Engineer: The binder covers a surface made largely of loops, mixing hydrophobic and acidic residues, on a protein-disulfide isomerase from Natrialbaceae.

The target is: MHRRSFLTLAGTGATLSIAGCTSVFEASLPDDLEGTEPDSDQLPAPSIGSGPVAIDVYEDFGCPSCHDFQADVFPDLEKRLLETDEATYRHRDFPLPADDQSVAMASVARAVQAETMTDDDPAGEFFTYKRAVIAADDWSEDALVDLAASEADIDRNVVADALEEGTYSPTLVADWNRGDEAGVEGTPTVVVDGEQVEDPFDLEAIVSSVEDAT

The starting minibinder, of 94 residues, is: SEEEAYKRLEQAKESLEEMKELRKNFQKAYEEFQKKIRENPSEEVLSDFQKKEHKFLSDFRQTFWEFTKAMTYFLRYFGYEVSPEALFAFVRSQ

Predicted starting complex, target first:
């Protein structure tokens, strides 16, 4: 098995023709998360708003298109659908990964959530950290942990230990599996009440999907 | 709007150029791997290449996904339907 796969890659140029087959359409769990059992009950999905229609947005912290979504789409989505109590925005982790640090950024964000959440505020400081890390120029582990400590006013050692130990990897795997089952193949992907919006940058399509779900 | 449709076309062109660059860079990585594995057939050399292969596939999938979203919007605005399979065949031809 192992040696057969090795020879196939080395001897045929088969790796270049992989880009020409259906394997391009199938996402893979990031290597950093392999072997981790999912736990969908470890942490609630970080959310904004309280409306009855769920908008799940599958994101990768290192993904430039996800940053564009947050800058270009989210502000108007918030005004039209969240501030109006029509929908609830839920952050779903789906590391492709777009960056070597994608899993680390997601892990620290979940550690921030866990350290700052309350029964009445299950997101805690998650979105404060999310905005800060997206704007940051340095995604090294030390920088991520320092940013979490400063933005969320929490013990950096707790966050550093959670990152090192993969404490919230079960939450990330659960989100990734949920995205995979929903047919997520790229980020950002917007899913409204279980139905994928074809173009995540089309705010009118998102609004229409929310209206159709009510 | 027509303005938004042409914006999506420009985004699709950028994604197409990125996919061409990704293929070019991966071809170089594969040729380097072939040289290294002939000189030192080790698990380290194989593992290093497998990381590059995984990154290439991840980047290409995402860029193709972006190309598909942008191109589908553009074509539909002008009344044309297109499948992801047809778009992939087009990208392969480039």
């Amino acid at each position: 098995m192992h040696r057969r796969s090795f020879l196939t890659l080395a001897g045929t140029g088969a790796t270049l023709s992989i880009a020409g087959c259906t394997s391009v359409f199938e996402a893979s769990l990031p290597d950093d998360l392999e072997g981790t059992e999912p736990d969908s009950d470890q942490l609630p999905a970080p959310s904004i708003g309280s409306g009855p229609v769920a908008i799940d947005v599958y994101e990768d912290f290192g993904c430039p298109s996800c940053h564009d979504f947050q800058a270009d789409v989210f502000p108007d989505l918030e005004k039209r659908l969240l501030e109006t109590d029509e929908a609830t925005y839920r952050h779903r982790d789906f590391p492709l990964p777009a960056d070597d640090q994608s899993v680390a950024m997601a892990s620290v964000a979940r550690a921030v959530q866990a350290e700052t959440m309350t029964d009445d505020d299950p997101a805690g400081e998650f979105f404060t950290y999310k905005r800060a890390v997206i704007a940051a120029d340095d995604w090294s582990e030390d920088a991520l942990v320092d940013l979490a400590a400063s933005e969320a006013d929490i013990d950096r050692n707790v966050v550093a230990d959670a990152l090192e130990e993969g404490t919230y990897s079960p939450t990330l795997v659960a989100d990734w599996n949920r995205g995979d089952e929903a047919g997520v193949e790229g980020t950002p992907t917007v899913v409204v009440d279980g139905e994928q919006v074809e173009d995540p940058f089309d705010l009118e399509a998102i609004v229409s999907s929310v209206e159709d779900a009510t | 709007s027509e303005e938004e449709a042409y914006k999506r076309l420009e985004q699709a062109k950028e994604s197409l150029e990125e996919m061409k660059e990704l293929r070019k860079n991966f071809q170089k990585a594969y040729e380097e791997f072939q040289k290294k594995i002939r000189e030192n057939p080790s698990e380290e050399v194989l593992s290093d290449f497998q990381k590059k292969e995984h990154k290439f596939l991840s980047d290409f999938r995402q860029t193709f996904w972006e190309f598909t979203k942008a191109m589908t919007y553009f074509l539909r605005y002008f009344g044309y339907e297109v499948s992801p399979e047809a778009l992939f065949a087009f990208v392969r031809s480039q």

How do they meet?

Analyst: Every structure and outcome here is predicted, with no binding measured. The binder's second helix supplies most contacts, reaching target Val24 to Glu26, Leu96, Pro97, Glu185 to Pro188, Glu198 and Pro200.

Engineer: Compare each variant with the best design so far. Is R92I good or bad news for binding?

Analyst: Good news, as predicted, and it carries forward. In binder helix 3, Arg92 has no stable contact, while isoleucine grazes target Ala14 and Leu16. A nonpolar side chain may suit them better, but the binder also shifts, bringing its Glu53 against target Phe6, so the cause is uncertain.

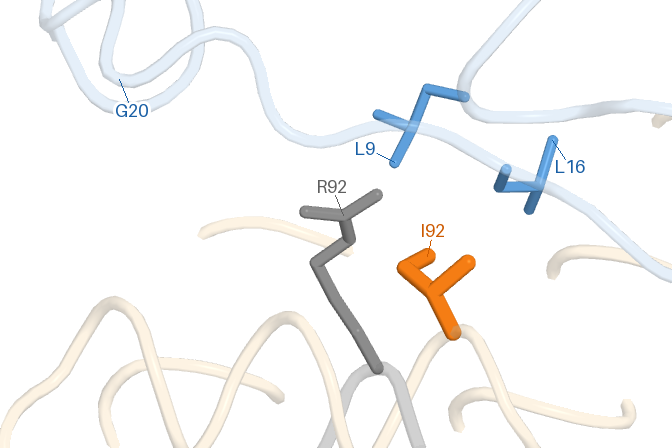
R92I, with the old side chain gray, the new one orange, and target Leu9, Leu16 and Gly20 blue. Dashes in these pictures mark polar contacts in a single prediction; the text counts only contacts that most of the models share.

Engineer: Summarise the consequence of E53L with E85F.

Analyst: Reduced predicted binding. In helix 2, leucine loses Glu53's contact with target Phe6, while position 85 in helix 3 holds no lasting contact either way. The binder also moves, and neither mutation can be blamed alone.

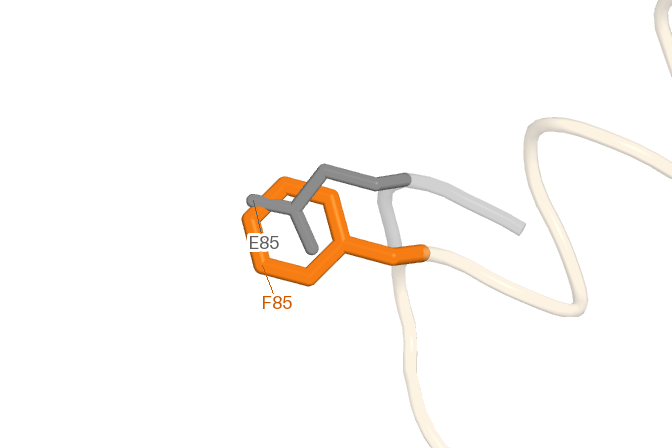
E85F, with no target residue near enough to draw.

Engineer: Estimate whether W65F improves, impairs or maintains binding.

Analyst: It is predicted to impair it. Binder Trp65, in helix 2, lies against target Glu185, Gly186, Thr187, Pro188 and Pro200. Phenylalanine loses both prolines, suggesting that one ring cannot span the patch.

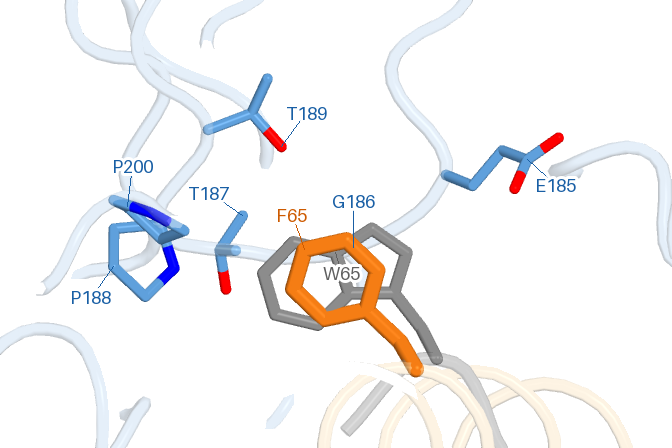
W65F beside target Glu185 to Thr189 and Pro200.

Engineer: Characterise the effect of W65F with R76K.

Analyst: Unfavourable: modelled binding suffers. Phenylalanine again misses the prolines, while Lys76 in helix 2 preserves arginine's salt bridge to target Glu198. Given its effect alone, W65F is the likelier cause.

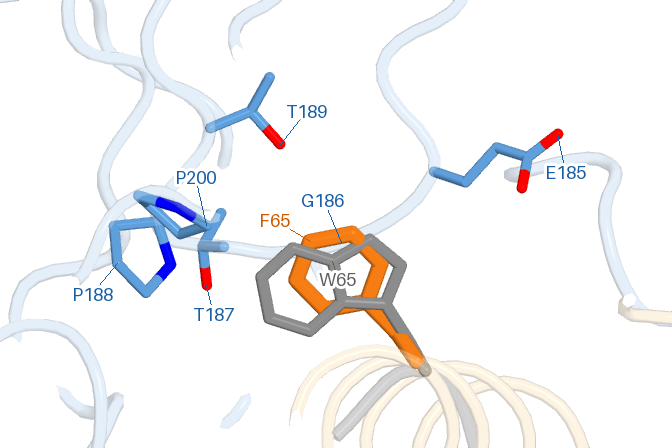
W65F in the double variant, with target Glu185 to Thr189 and Pro200.

Engineer: Does R8Q with R61Q make a weaker or stronger binder?

Analyst: A far weaker one in the prediction, which cannot place it reliably. Binder Arg8, in helix 1, ordinarily pairs with target Asp199, and Arg61, in helix 2, hydrogen-bonds to the backbone of target Val24 and Glu26. Shorter, uncharged glutamines may fill neither role, but their effects cannot be separated here.

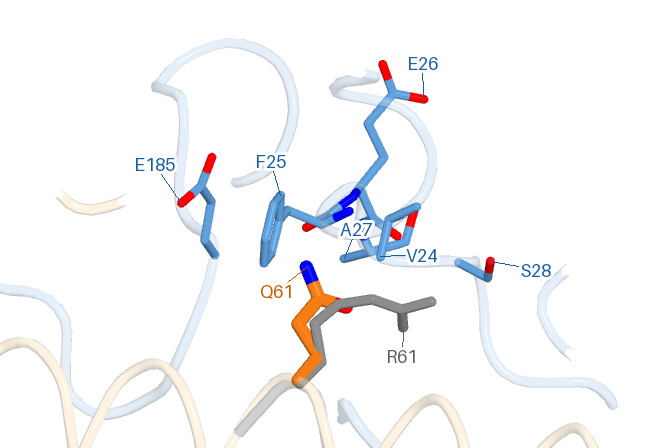
R61Q overlaid on the earlier design's pose, near target Val24 to Ser28 and Glu185.

Engineer: With Q27H and F88Q, does the binder become more or less sticky?

Analyst: Less sticky, by prediction. In helix 1, position 27 trades a faint touch on target Ala10 to Thr12 for contact with Thr15. In helix 3, Phe88 rests on target Ile18 and Phe25, whereas glutamine keeps only Phe25. Lost hydrophobic contact could explain it, though neither mutation is isolated.

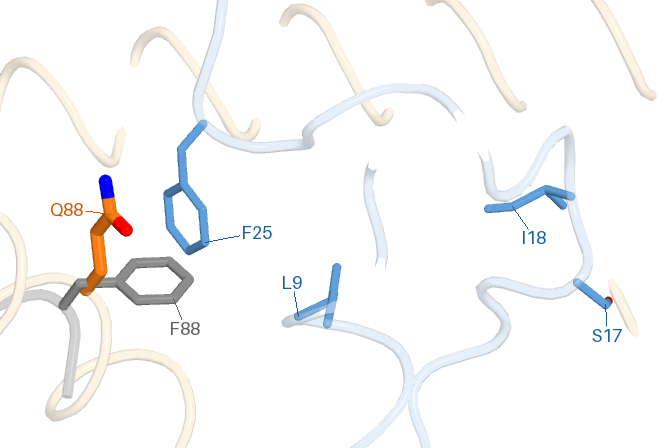
F88Q among target Leu9, Ser17, Ile18 and Phe25.

Engineer: What is the news for binding with W65L?

Analyst: Very bad, the prediction says, and no reliable arrangement emerges. Leucine is hydrophobic but probably lacks the broad, flat face that tryptophan lays across the target's loops.

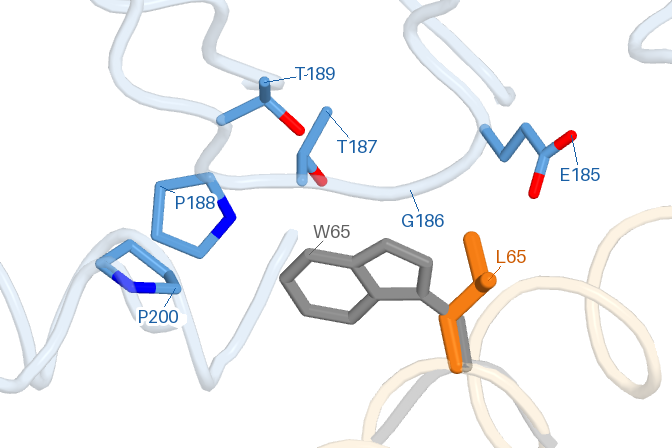
W65L overlaid on the earlier design's pose, near target Glu185 to Thr189 and Pro200.

Engineer: Sum up what R76H does.

Analyst: It reduces computed binding. The salt bridge to target Glu198 disappears, presumably because histidine is shorter and mostly neutral. Binder Glu53 also leaves target Phe6.

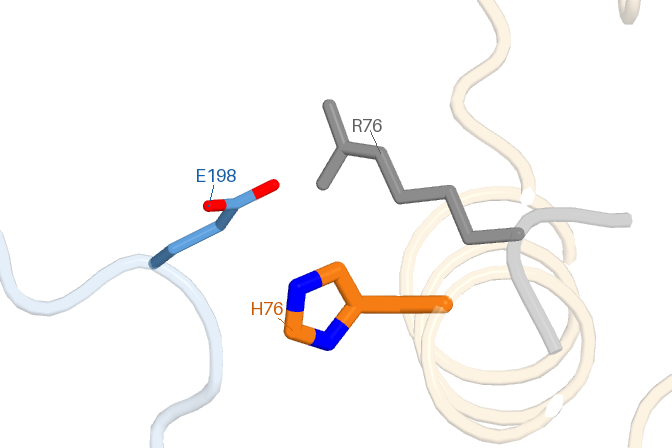
R76H beside target Glu198.

Engineer: What is your estimate for H54K with R76K?

Analyst: Binding is expected to improve, and both mutations are kept. In helix 2, His54 hydrogen-bonds to target Asp31; lysine forms salt bridges with target Asp31 and Glu34 and bonds to the backbone of Leu29. Binder Lys76 still pairs with target Glu198. Added positive charge plausibly suits the acidic patch, but the gain belongs to the pair.

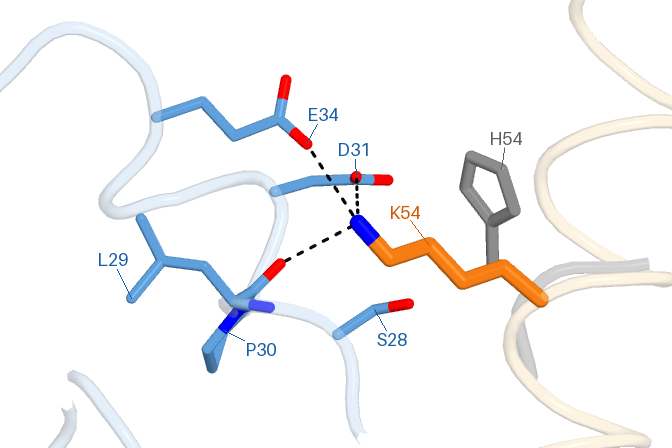
H54K near target Ser28 to Asp31 and Glu34.

Engineer: How would you characterise S58I?

Analyst: Favourable: predicted binding improves, so it stays. In helix 2, serine's hydrogen bond to the backbone of target Leu96 gives way to isoleucine nestling against Leu96 and Pro97. Covering that nonpolar surface apparently outweighs losses elsewhere, including binder Lys54's bridge to target Glu34.

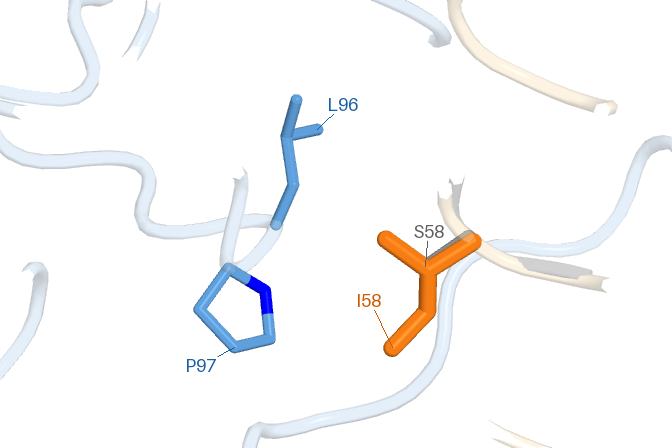
S58I beside target Leu96 and Pro97.

Engineer: Does R61V weaken or strengthen the binder?

Analyst: It greatly weakens predicted binding, leaving the placement uncertain. Binder Arg61 lies along target Val24 to Glu26 and bonds to their backbone. Valine's short side chain cannot donate hydrogen bonds, which probably matters.

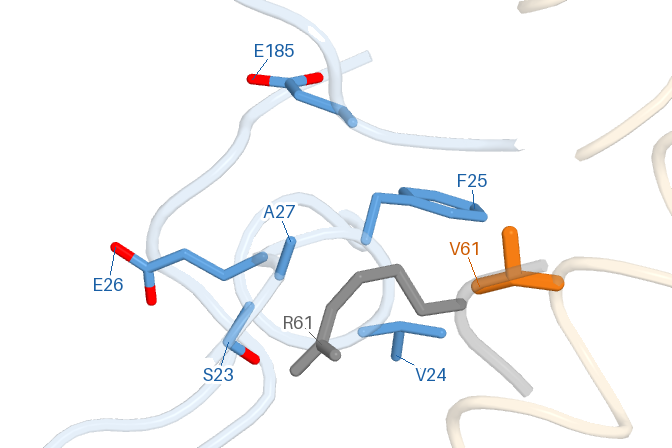
R61V near target Ser23 to Ala27 and Glu185.

Engineer: Does R61H change how sticky the binder is?

Analyst: Yes, it is modelled as less sticky. Histidine touches target Phe25 and Glu185 but makes none of arginine's backbone bonds, perhaps for lack of reach.

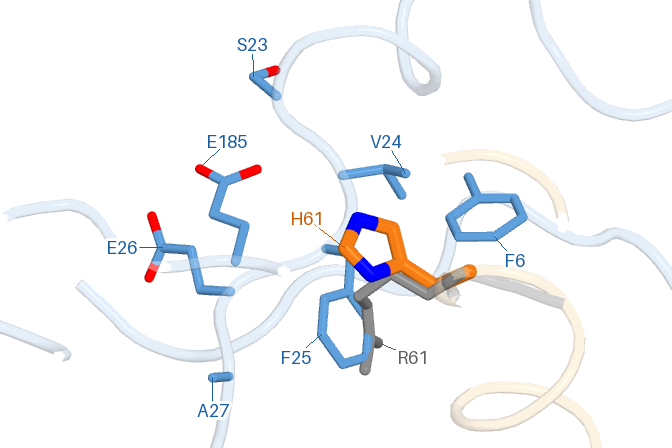
R61H near target Phe6, Ser23 to Ala27 and Glu185.

Engineer: Is K69I with P84K good or bad news?

Analyst: Good news for predicted binding, and both carry forward. In helix 2, position 69 swaps a backbone hydrogen bond with target Glu198 for packing against Asp199 and Pro200. In helix 3, Pro84 has no regular partner, whereas lysine lies against target Phe25 and forms a salt bridge with Glu185. Binder Lys54 also regains target Glu34. Either mutation, or both, could be responsible.

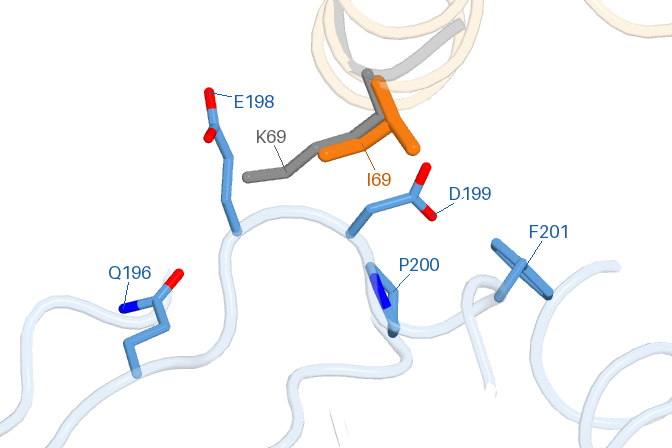
K69I near target Gln196 and Glu198 to Phe201.

Engineer: Summarise the consequence of I92L.

Analyst: Essentially unaltered predicted binding, so the binder keeps Ile92. Both similarly nonpolar side chains meet target Leu16. Leucine adds target Ser17, while contacts with Leu9 and Glu34 lapse elsewhere.

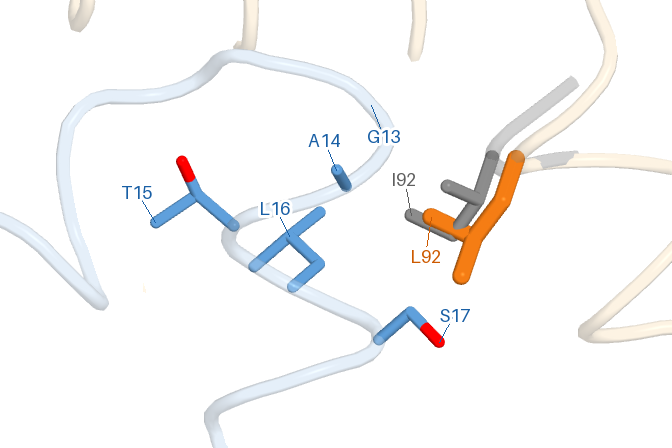
I92L beside target Gly13 to Ser17.

Engineer: Estimate the effect of F26V.

Analyst: It is expected to roughly maintain binding, so the binder keeps Phe26. That helix 1 residue has no persistent contact, while valine meets target Phe6 and Ala10. Contacts lost with target Val24 and Glu34 may offset this.

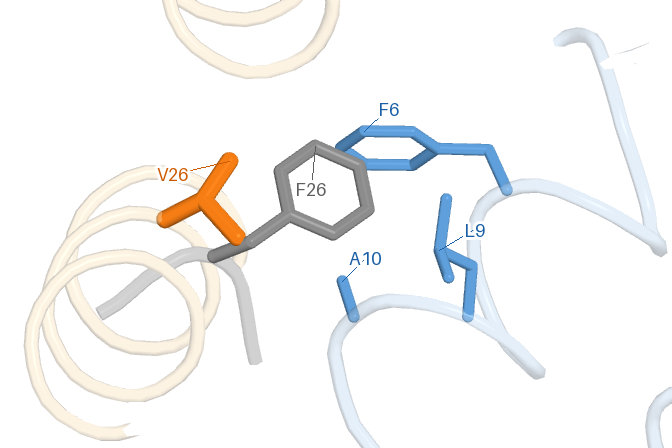
F26V near target Phe6, Leu9 and Ala10.

Engineer: Which design is best overall?

Analyst: The one carrying H54K, S58I, K69I, R76K, P84K and R92I, with a confidently modelled interface and far better predicted binding than the start: SEEEAYKRLEQAKESLEEMKELRKNFQKAYEEFQKKIRENPSEEVLSDFQKKEKKFLIDFRQTFWEFTIAMTYFLKYFGYEVSKEALFAFVISQ

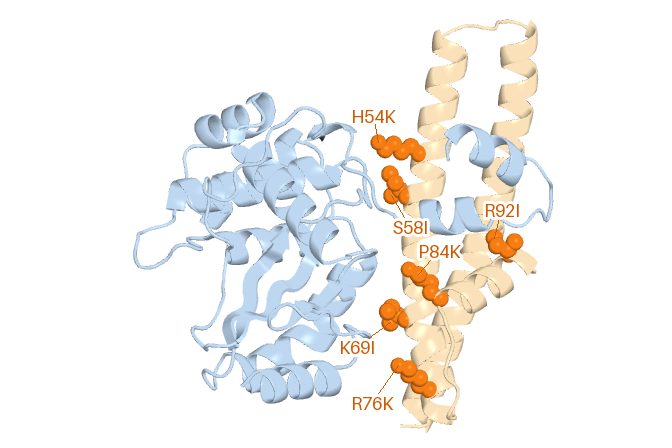
The final complex, with the target pale blue, the binder pale orange and side chains differing from the start as orange spheres.

Engineer: What does this target want from a binder?

Analyst: The predictions favour two anchors on helix 2: Trp65, whose broad ring reaches target Pro188 and Pro200, and Arg61, which bonds to the backbone around target Val24. They also favour nonpolar Ile58 against target Leu96 and Pro97, and isoleucine or leucine at 92 near target Leu16. Binder Ile69 and Phe88 fit this hydrophobic pattern, though their evidence comes from paired mutations.

Long, positive side chains face the target's acids: binder Arg8 meets Asp199, Lys54 meets Asp31 and Glu34, Lys76 meets Glu198, and Lys84 meets Glu185. Of these, only position 76 is varied alone. The predictions argue against shrinking either anchor or placing histidine at 76 and, less certainly, against making position 88 polar.